# Mutating a nanobody against a contact-dependent growth inhibition immunity protein

The target was a contact-dependent growth inhibition system immunity protein from Nocardiopsaceae.

Target sequence: METPEEKYKNLSYLFNCYLHQDWTIEGENLSEVFDSSQALQNLSGGIQREAETLLAEEYDNQFLDDIFFGQWGAGYEPEADGLDDWQHVLKEIVRYCDRYTEVE

Starting nanobody, numbered sequentially rather than by an antibody scheme: QVQLVESGGGLVQAGDSLRLSCAASGLTSRKYAMGWFRQAPGREREFVASITWLGNTRYGTDSVKGRFAISRDNAKNTMYLQMNSLKPEDTAVYYCAALVVTDDNDAEYYWGQGTQVTVSS

In silico complex, binder last:
């Protein structure tokens, strides 16, 4: 059985390596962070699939807070993009990834 | 090729301390995370702690955070897990892991072979 880190490895990478405690070195919001890194844009397919999978699980806000702030160490917070909670952040991540997922 | 080699496991008594090491080679990405997972017999693998290339740390539970400390030595390309106040429930195989982007535009975990930590009461 896979840990959340293994099941959502691309999301884990996004948060560990970009949306960490010093995340504003990458940009002021999600759009700027994605636009700042070709490597991150290249991961967008995996990030989108994992975000969609996580949304489909319908976890409550407390569970998502525990994953993002706890296990993934997010420094980014939903209010940086004017969003109410992690469910809305995940939806925005899916939307941003649309720009890159139709490469073929 | 990314390779990870753990060391420092062993048999200790409850209340003892132990320091695990993970030597890494082949890490070519500039942005990556390394960490420790553990698995006790008959249980699912669980996240213990991680540290990023910037030194940001994370811990799996409050109990671990208060007793374990993850660190790294960039010059030696080695990560450490200092385990204090060990309890029998910490008994597990501890795995070093690295999370990096591969040539296939996907994030992947690379795993060491594991090192056994056994804490007797």
């Amino acid at each position: 059985m896979e840990t959340p880190e293994e099941k959502y490895k691309n999301l884990s990478y996004l948060f560990n390596c970009y949306l960490h405690q010093d995340w504003t070195i990458e940009g002021e919001n999600l759009s700027e962070v994605f636009d700042s890194s070709q490597a991150l844009q290249n991961l967008s397919g995996g990030i989108q699939r994992e975000a969609e999978t996580l949304l489909a699980e319908e976890y409550d806000n407390q569970f998502l807070d525990d994953i993002f702030f706890g296990q993934w160490g997010a420094g980014y917070e939903p209010e940086a993009d004017g969003l109410d909670d992690w469910q809305h952040v995940l939806k925005e991540i899916v939307r941003y990834c649309d720009r890159y997922t139709e490469v073929e | 090729q990314v390779q990870l080699v753990e060391s420092g496991g062993g048999l200790v008594q409850a209340g003892d301390s132990l320091r695990l090491s993970c030597a890494a080679s082949g890490l070519t990405s500039r942005k990556y995370a390394m960490g420790w997972f553990r698995q006790a017999p008959g249980r699912e693998r669980e996240f213990v702690a991680s540290i990023t290339w910037l030194g940001n740390t994370r811990y799996g539970t409050d109990s671990v955070k208060g007793r374990f400390a993850i660190s790294r030595d960039n010059a030696k390309n080695t990560m450490y897990l200092q385990m204090n106040s060990l309890k029998p429930e910490d008994t597990a195989v501890y795995y070093c892991a690295a999370l990096v982007v591969t040539d296939d535009n996907d994030a992947e975990y690379y795993w060491g072979q594991g090192t056994q930590v056994t804490v007797s009461s």

All structures and binding changes described here were computed, not measured in the laboratory.

1. The first round introduced Leu54Phe in the binder's CDR2, where the leucine lay against His20 in a target loop. The variant ranked about the same as the starting design, which remained the template. Phenylalanine kept the His20 contact and also reached target Ile25, but the added hydrophobic surface apparently brought little benefit.

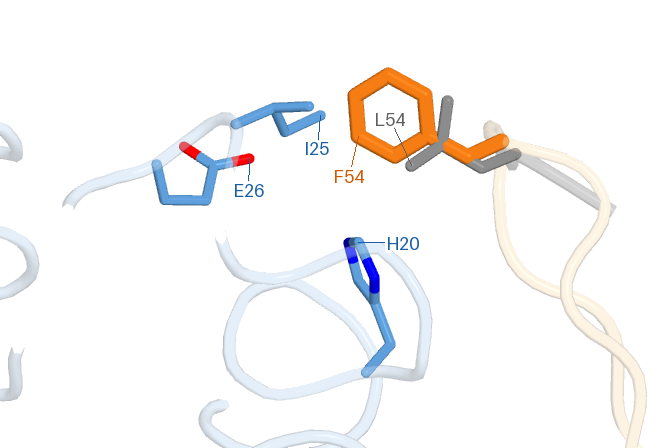
Leu54Phe near target His20, Ile25 and Glu26, with the old side chain gray, the new one orange and target residues blue. Here and below, any dashes link polar atoms that lie close in one sampled model; the text goes by what most predictions agree on, which may be fewer bonds.

2. Tyr32Phe + Arg58Tyr + Val101Pro changed all three CDRs. Tyr32 had grazed target Cys17, and Val101 had rested on target Tyr13 and Leu43. Arg58 had hydrogen-bonded to target Asn16 and the Gln71 backbone while lying along Gln71, Trp72 and Gly73. The variant ranked better and became the template. Phe32 lightly touched Tyr13 and Cys17, Tyr58 met Gly73 and bonded to its backbone, and Pro101 retained the Tyr13 contact. Proline may have stiffened CDR3, but the gain could not be assigned to any one mutation.

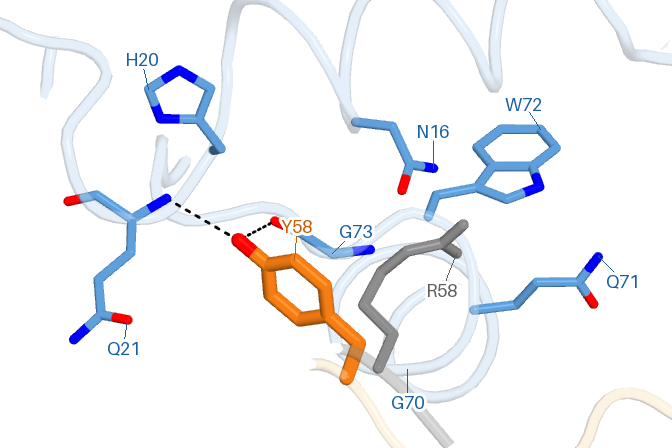
Arg58Tyr with target Asn16, His20 and Gly70 through Gly73.

3. Tyr109Asp replaced a CDR3 ring that rested against Glu5 and Lys9 on a target helix. The mutation was predicted to be severely damaging and was discarded. Aspartate only brushed Lys9, and binder Leu99 lost its contact with target Ser12. Removing the ring, placing a negative charge near the target's Glu5 and Glu6, or both could have accounted for the loss.

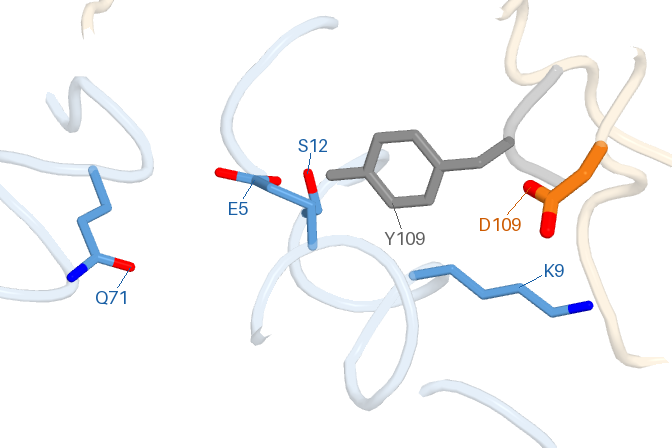
Tyr109Asp with target Glu5, Lys9, Ser12 and Gln71.

4. Thr52Leu + Tyr59Ser + Asp106Tyr came next. In CDR2, Thr52 had just reached target Asn16, and Tyr59 had no consistent partner. In CDR3, Asp106 had formed a salt bridge with target Lys9 and a hydrogen bond with Asn10. This combination ranked far lower than the template. Leu52 settled against Asn16 and Ser59 stayed out of contact, while Tyr106 leaned on Asn10 without either polar interaction. Loss of the charge pair was a plausible cause, although it was not tested alone.

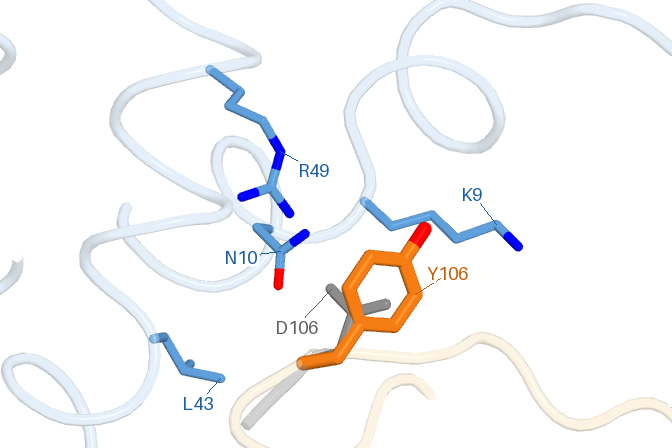
Asp106Tyr with target Lys9, Asn10, Leu43 and Arg49.

5. Ala107Leu enlarged a CDR3 residue that nestled against target Asn10 and Tyr13 and hydrogen-bonded to Asn10 through its backbone. The variant was expected to be a weaker binder and was not kept. Leucine touched target Lys9 and Leu43 as well, but the backbone bond moved to Lys9, and binder Asp106 lost its salt bridge to that lysine. The larger side chain probably displaced the loop, costing more than its new contacts returned.

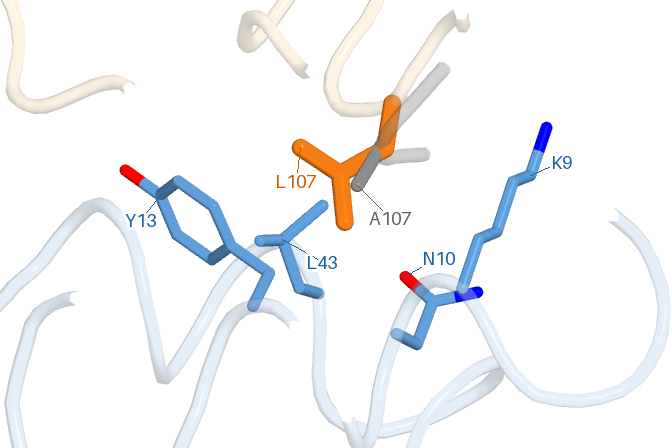
Ala107Leu with target Lys9, Asn10, Tyr13 and Leu43.

6. The next round combined Asn56Val + Ala107Gly + Tyr109Lys. Asn56, in CDR2, had hydrogen-bonded to target Asp22, Ala107 had sat against target Asn10 and Tyr13, and Tyr109 had covered target Glu5 and Lys9. By the model, the variant was far less likely to bind than the template. It could not be placed reliably on the target, so no new contacts could be read. A lost hydrogen bond, a more flexible loop or a positive charge beside Lys9 might each have contributed.

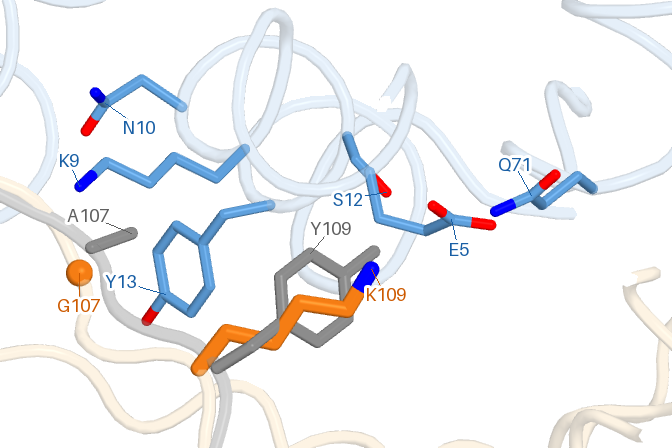
Ala107Gly + Tyr109Lys laid onto the template's pose, with target Glu5, Lys9, Asn10 and Tyr13.

7. Asn105Gly removed a CDR3 side chain that lay against target Asn42. The mutation was predicted to be tolerated, with no clear gain, and the template stood. Glycine skimmed target Asn10, Asn42, Leu43 and Gly46, while binder Asp106 switched its salt bridge from target Lys9 to Arg49. The asparagine side chain thus seemed dispensable, perhaps because the neighboring aspartate could find another positive partner.

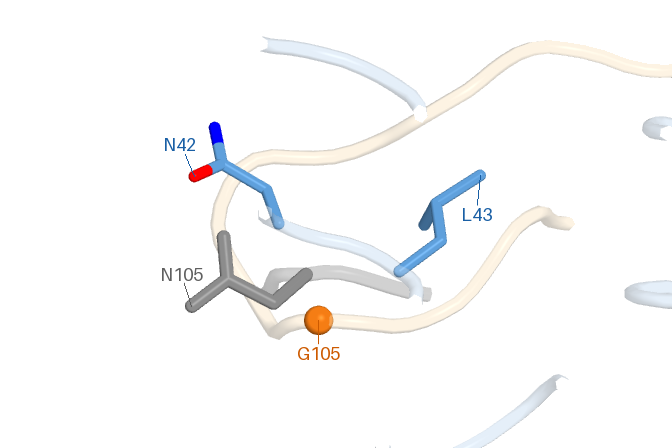
Asn105Gly with target Asn42 and Leu43.

8. Ala107Lys put a long, charged side chain in place of the methyl group that fitted against target Asn10 and Tyr13. The variant ranked far worse and was dropped. No dependable binding pose emerged. Together with the leucine result, this suggested that the site had little room to spare, and repulsion from target Lys9 may have added to the crowding.

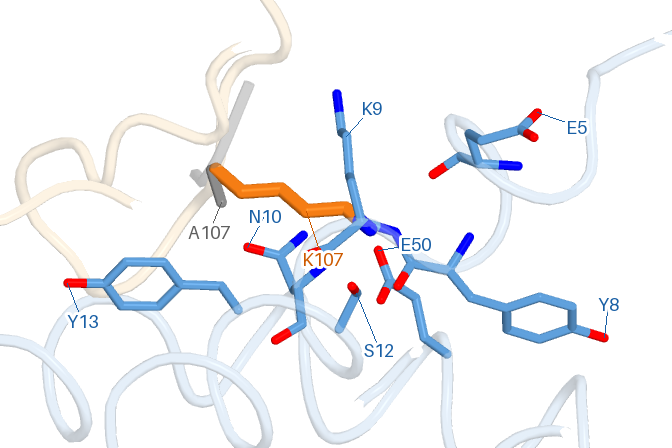
Ala107Lys laid onto the template's pose, with target Lys9, Asn10, Tyr13 and Glu50.

9. Leu54Arg returned to the CDR2 leucine beside target His20. Predicted binding was essentially unchanged, and leucine was retained. Arginine touched His20 and Ile25 and formed a salt bridge with target Asp22, while binder Arg45 lost its bridge to target Glu5. Since neither an aromatic nor a charged replacement mattered much, position 54 probably lay at a permissive edge of the interface.

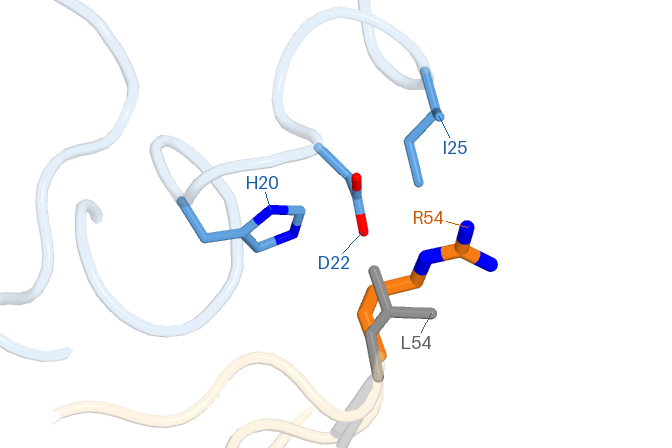
Leu54Arg with target His20, Asp22 and Ile25.

10. Tyr59Phe + Leu99Tyr + Glu108Asn altered one CDR2 and two CDR3 residues. Tyr59 had made no lasting contact, Leu99 had pressed against target Ser12 and Tyr13, and Glu108 had paired with target Lys9. The variant was expected to be a much weaker binder, so none of these mutations was carried forward. Phe59 grazed target Gln71, Tyr99 kept only Tyr13, and Asn108 found no regular partner. The missing salt bridge and the extra bulk at position 99 were both reasonable explanations, and this round could not separate them.

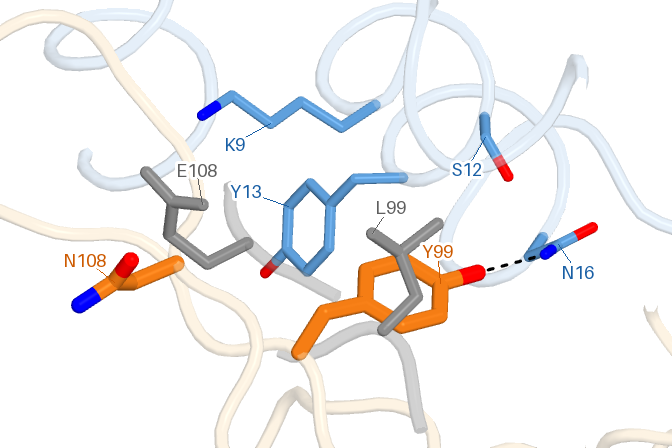
Leu99Tyr + Glu108Asn with target Lys9, Ser12, Tyr13 and Asn16.

11. Tyr58Trp enlarged the CDR2 ring that touched target Gly73 and hydrogen-bonded to its backbone. The mutation was predicted to be advantageous and entered the template. Tryptophan spread across target Asn16, Gln71, Trp72 and Gly73 and bonded to the Gln71 backbone, while binder Asn56 gained a hydrogen bond to target His20. The indole probably suited this patch by combining a broad, rigid face with a hydrogen-bond donor.

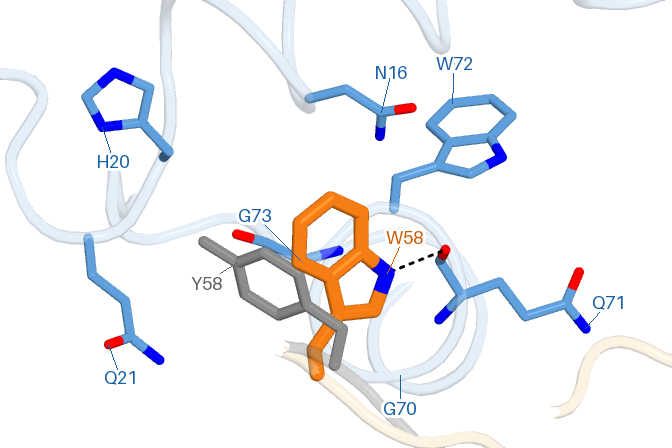
Tyr58Trp with target Asn16, His20 and Gly70 through Gly73.

12. Tyr109Asn again removed the CDR3 ring that lay over target Glu5 and Lys9. The variant ranked level with the template, which kept its tyrosine. Asparagine gave up the packing but hydrogen-bonded to the backbone of Glu5. Because asparagine and aspartate are nearly the same size, the damage in round 3 more likely came from negative charge than from loss of the ring, although the two rounds used different templates.

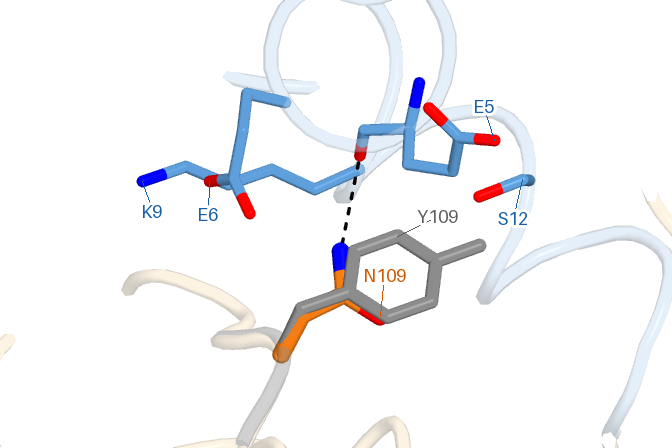
Tyr109Asn with target Glu5, Glu6, Lys9 and Ser12.

13. Lys31Arg + Phe32Tyr + Trp58Arg changed a CDR1 lysine and restored two starting residues. Lys31 had bonded through its backbone to target Tyr13, touched Tyr18 and paired with Glu26. Phe32 had brushed target Tyr13 and Cys17, and Trp58 had covered target Asn16 and Gln71 through Gly73. The variant ranked far below the template and was set aside. Arg31 kept the lysine's interactions and added a bond to the Cys17 backbone, and Tyr32 made the same light contacts. Arg58 gained a salt bridge to target Glu5 but left Asn16 and Gly73. Loss of the indole was the likeliest cause in view of round 11, though it was not isolated here.

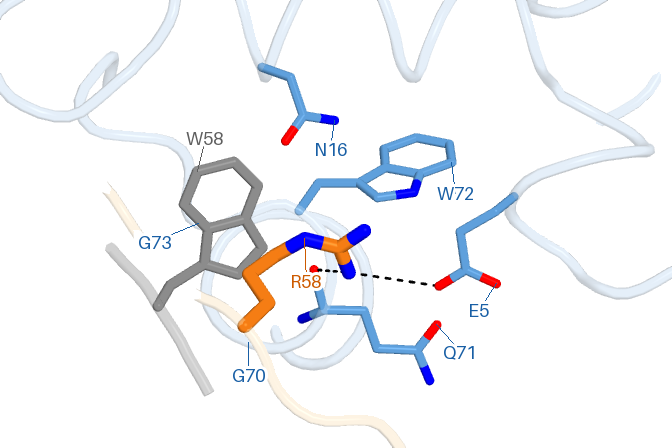
Trp58Arg with target Glu5, Asn16 and Gly70 through Gly73.

14. Phe32Leu + Trp53Leu + Pro101Thr replaced a ring in each CDR. Phe32 had lain at the fringe of target Tyr13 and Cys17, Trp53 against Cys17, and Pro101 against Tyr13. By the model, binding became much less likely, and the template was unchanged. Leu32 touched as lightly as before, Leu53 left Cys17 and scarcely reached target Asn16, and Thr101 contacted Tyr13 and Leu43. Poorer coverage of Cys17 or a looser CDR3 could have been responsible.

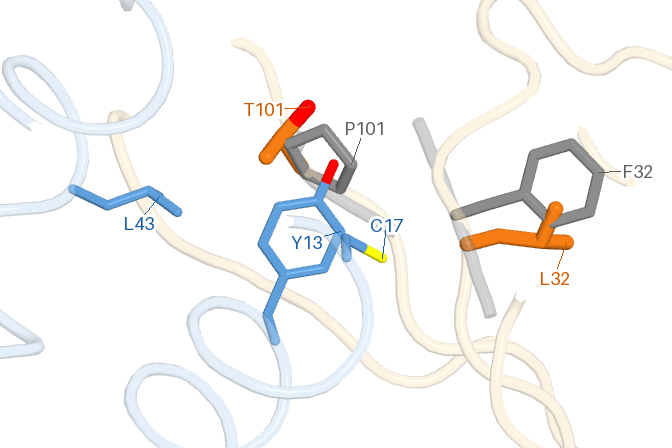
Pro101Thr + Phe32Leu with target Tyr13, Cys17 and Leu43.

15. Ala33Ile added a branched hydrophobic side chain in CDR1, where alanine had touched target Asn16. The variant ranked higher and became the template. Isoleucine lay against target Tyr13 and Cys17, and the nanobody shifted its pose. Binder Lys31 left target Tyr18 and Glu26, while in the framework Phe37 gained target Thr3 and Glu6, and Arg45 paired with Glu6. A better hydrophobic fit against the helix was a likely reason, but the repositioning may also have contributed.

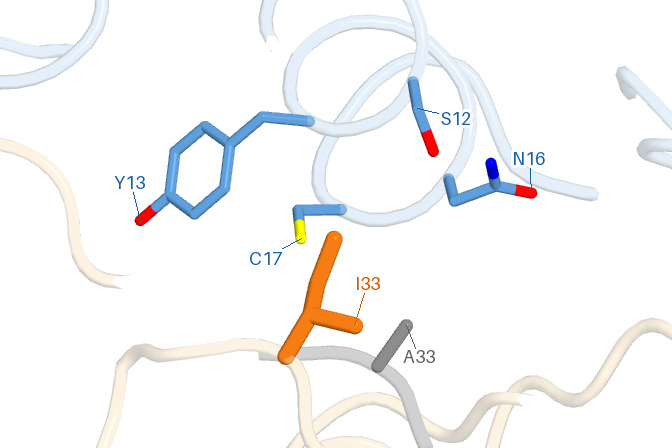
Ala33Ile with target Ser12, Tyr13, Asn16 and Cys17.

16. Tyr59Asn changed a CDR2 residue whose backbone now hydrogen-bonded to target Gln71. The variant was expected to bind about as well as the template and was not adopted. Asparagine preserved the bond, as might be anticipated for a contact made by the main chain.

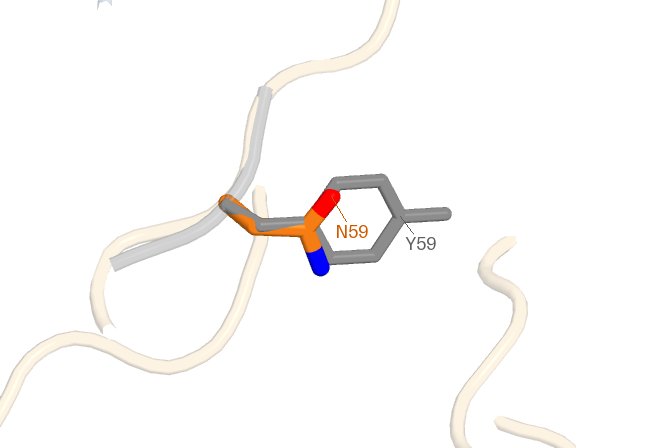
Tyr59Asn, with no target residue close enough to be drawn.

The best design overall was the template from round 15, which differed from the start by Tyr32Phe + Ala33Ile + Arg58Trp + Val101Pro. It ranked far better than the starting nanobody, and its interface was predicted with confidence.

Final sequence: QVQLVESGGGLVQAGDSLRLSCAASGLTSRKFIMGWFRQAPGREREFVASITWLGNTWYGTDSVKGRFAISRDNAKNTMYLQMNSLKPEDTAVYYCAALVPTDDNDAEYYWGQGTQVTVSS

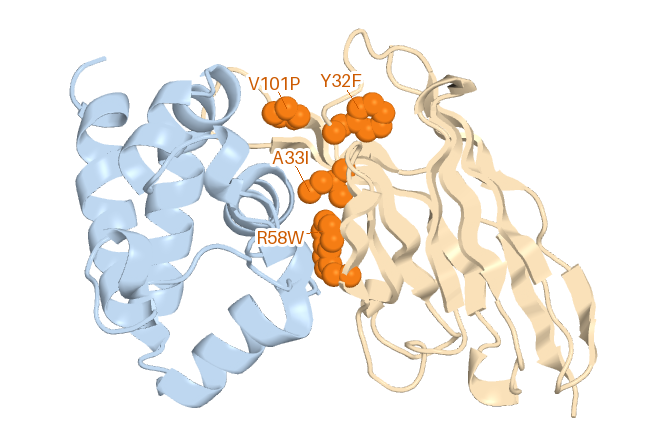
The final complex, with the target pale blue, the binder pale orange and side chains that differ from the start as orange spheres.

Against this target, the predictions favored hydrophobic coverage of the helical face at Tyr13 and Cys17, supplied by binder Ile33 and Trp53, with Pro101 spanning target Tyr13 and Leu43. They also favored a large aromatic at binder position 58, where tryptophan finally lay against target Glu5, Asn16 and Trp72. Only Ile33 and Trp58 were shown to help as single mutations. Framework residues Phe37, Arg45, Phe47 and Trp111 completed the modelled interface around target Glu5 and Glu6.

In CDR3, the predictions favored a small alanine at position 107, with its backbone bonded to target Lys9 and Asn10, and a neutral residue such as tyrosine or asparagine at 109. Keeping Asp106, which finally paired with target Arg49, along with Leu99 and Glu108 appeared prudent, although that evidence came from combined mutations. Binder positions 54, 59 and 105 accepted the single substitutions tried without benefit. The clearest features to avoid were bulk at position 107 and negative charge at 109, and an added contact or salt bridge did not by itself ensure stronger predicted binding.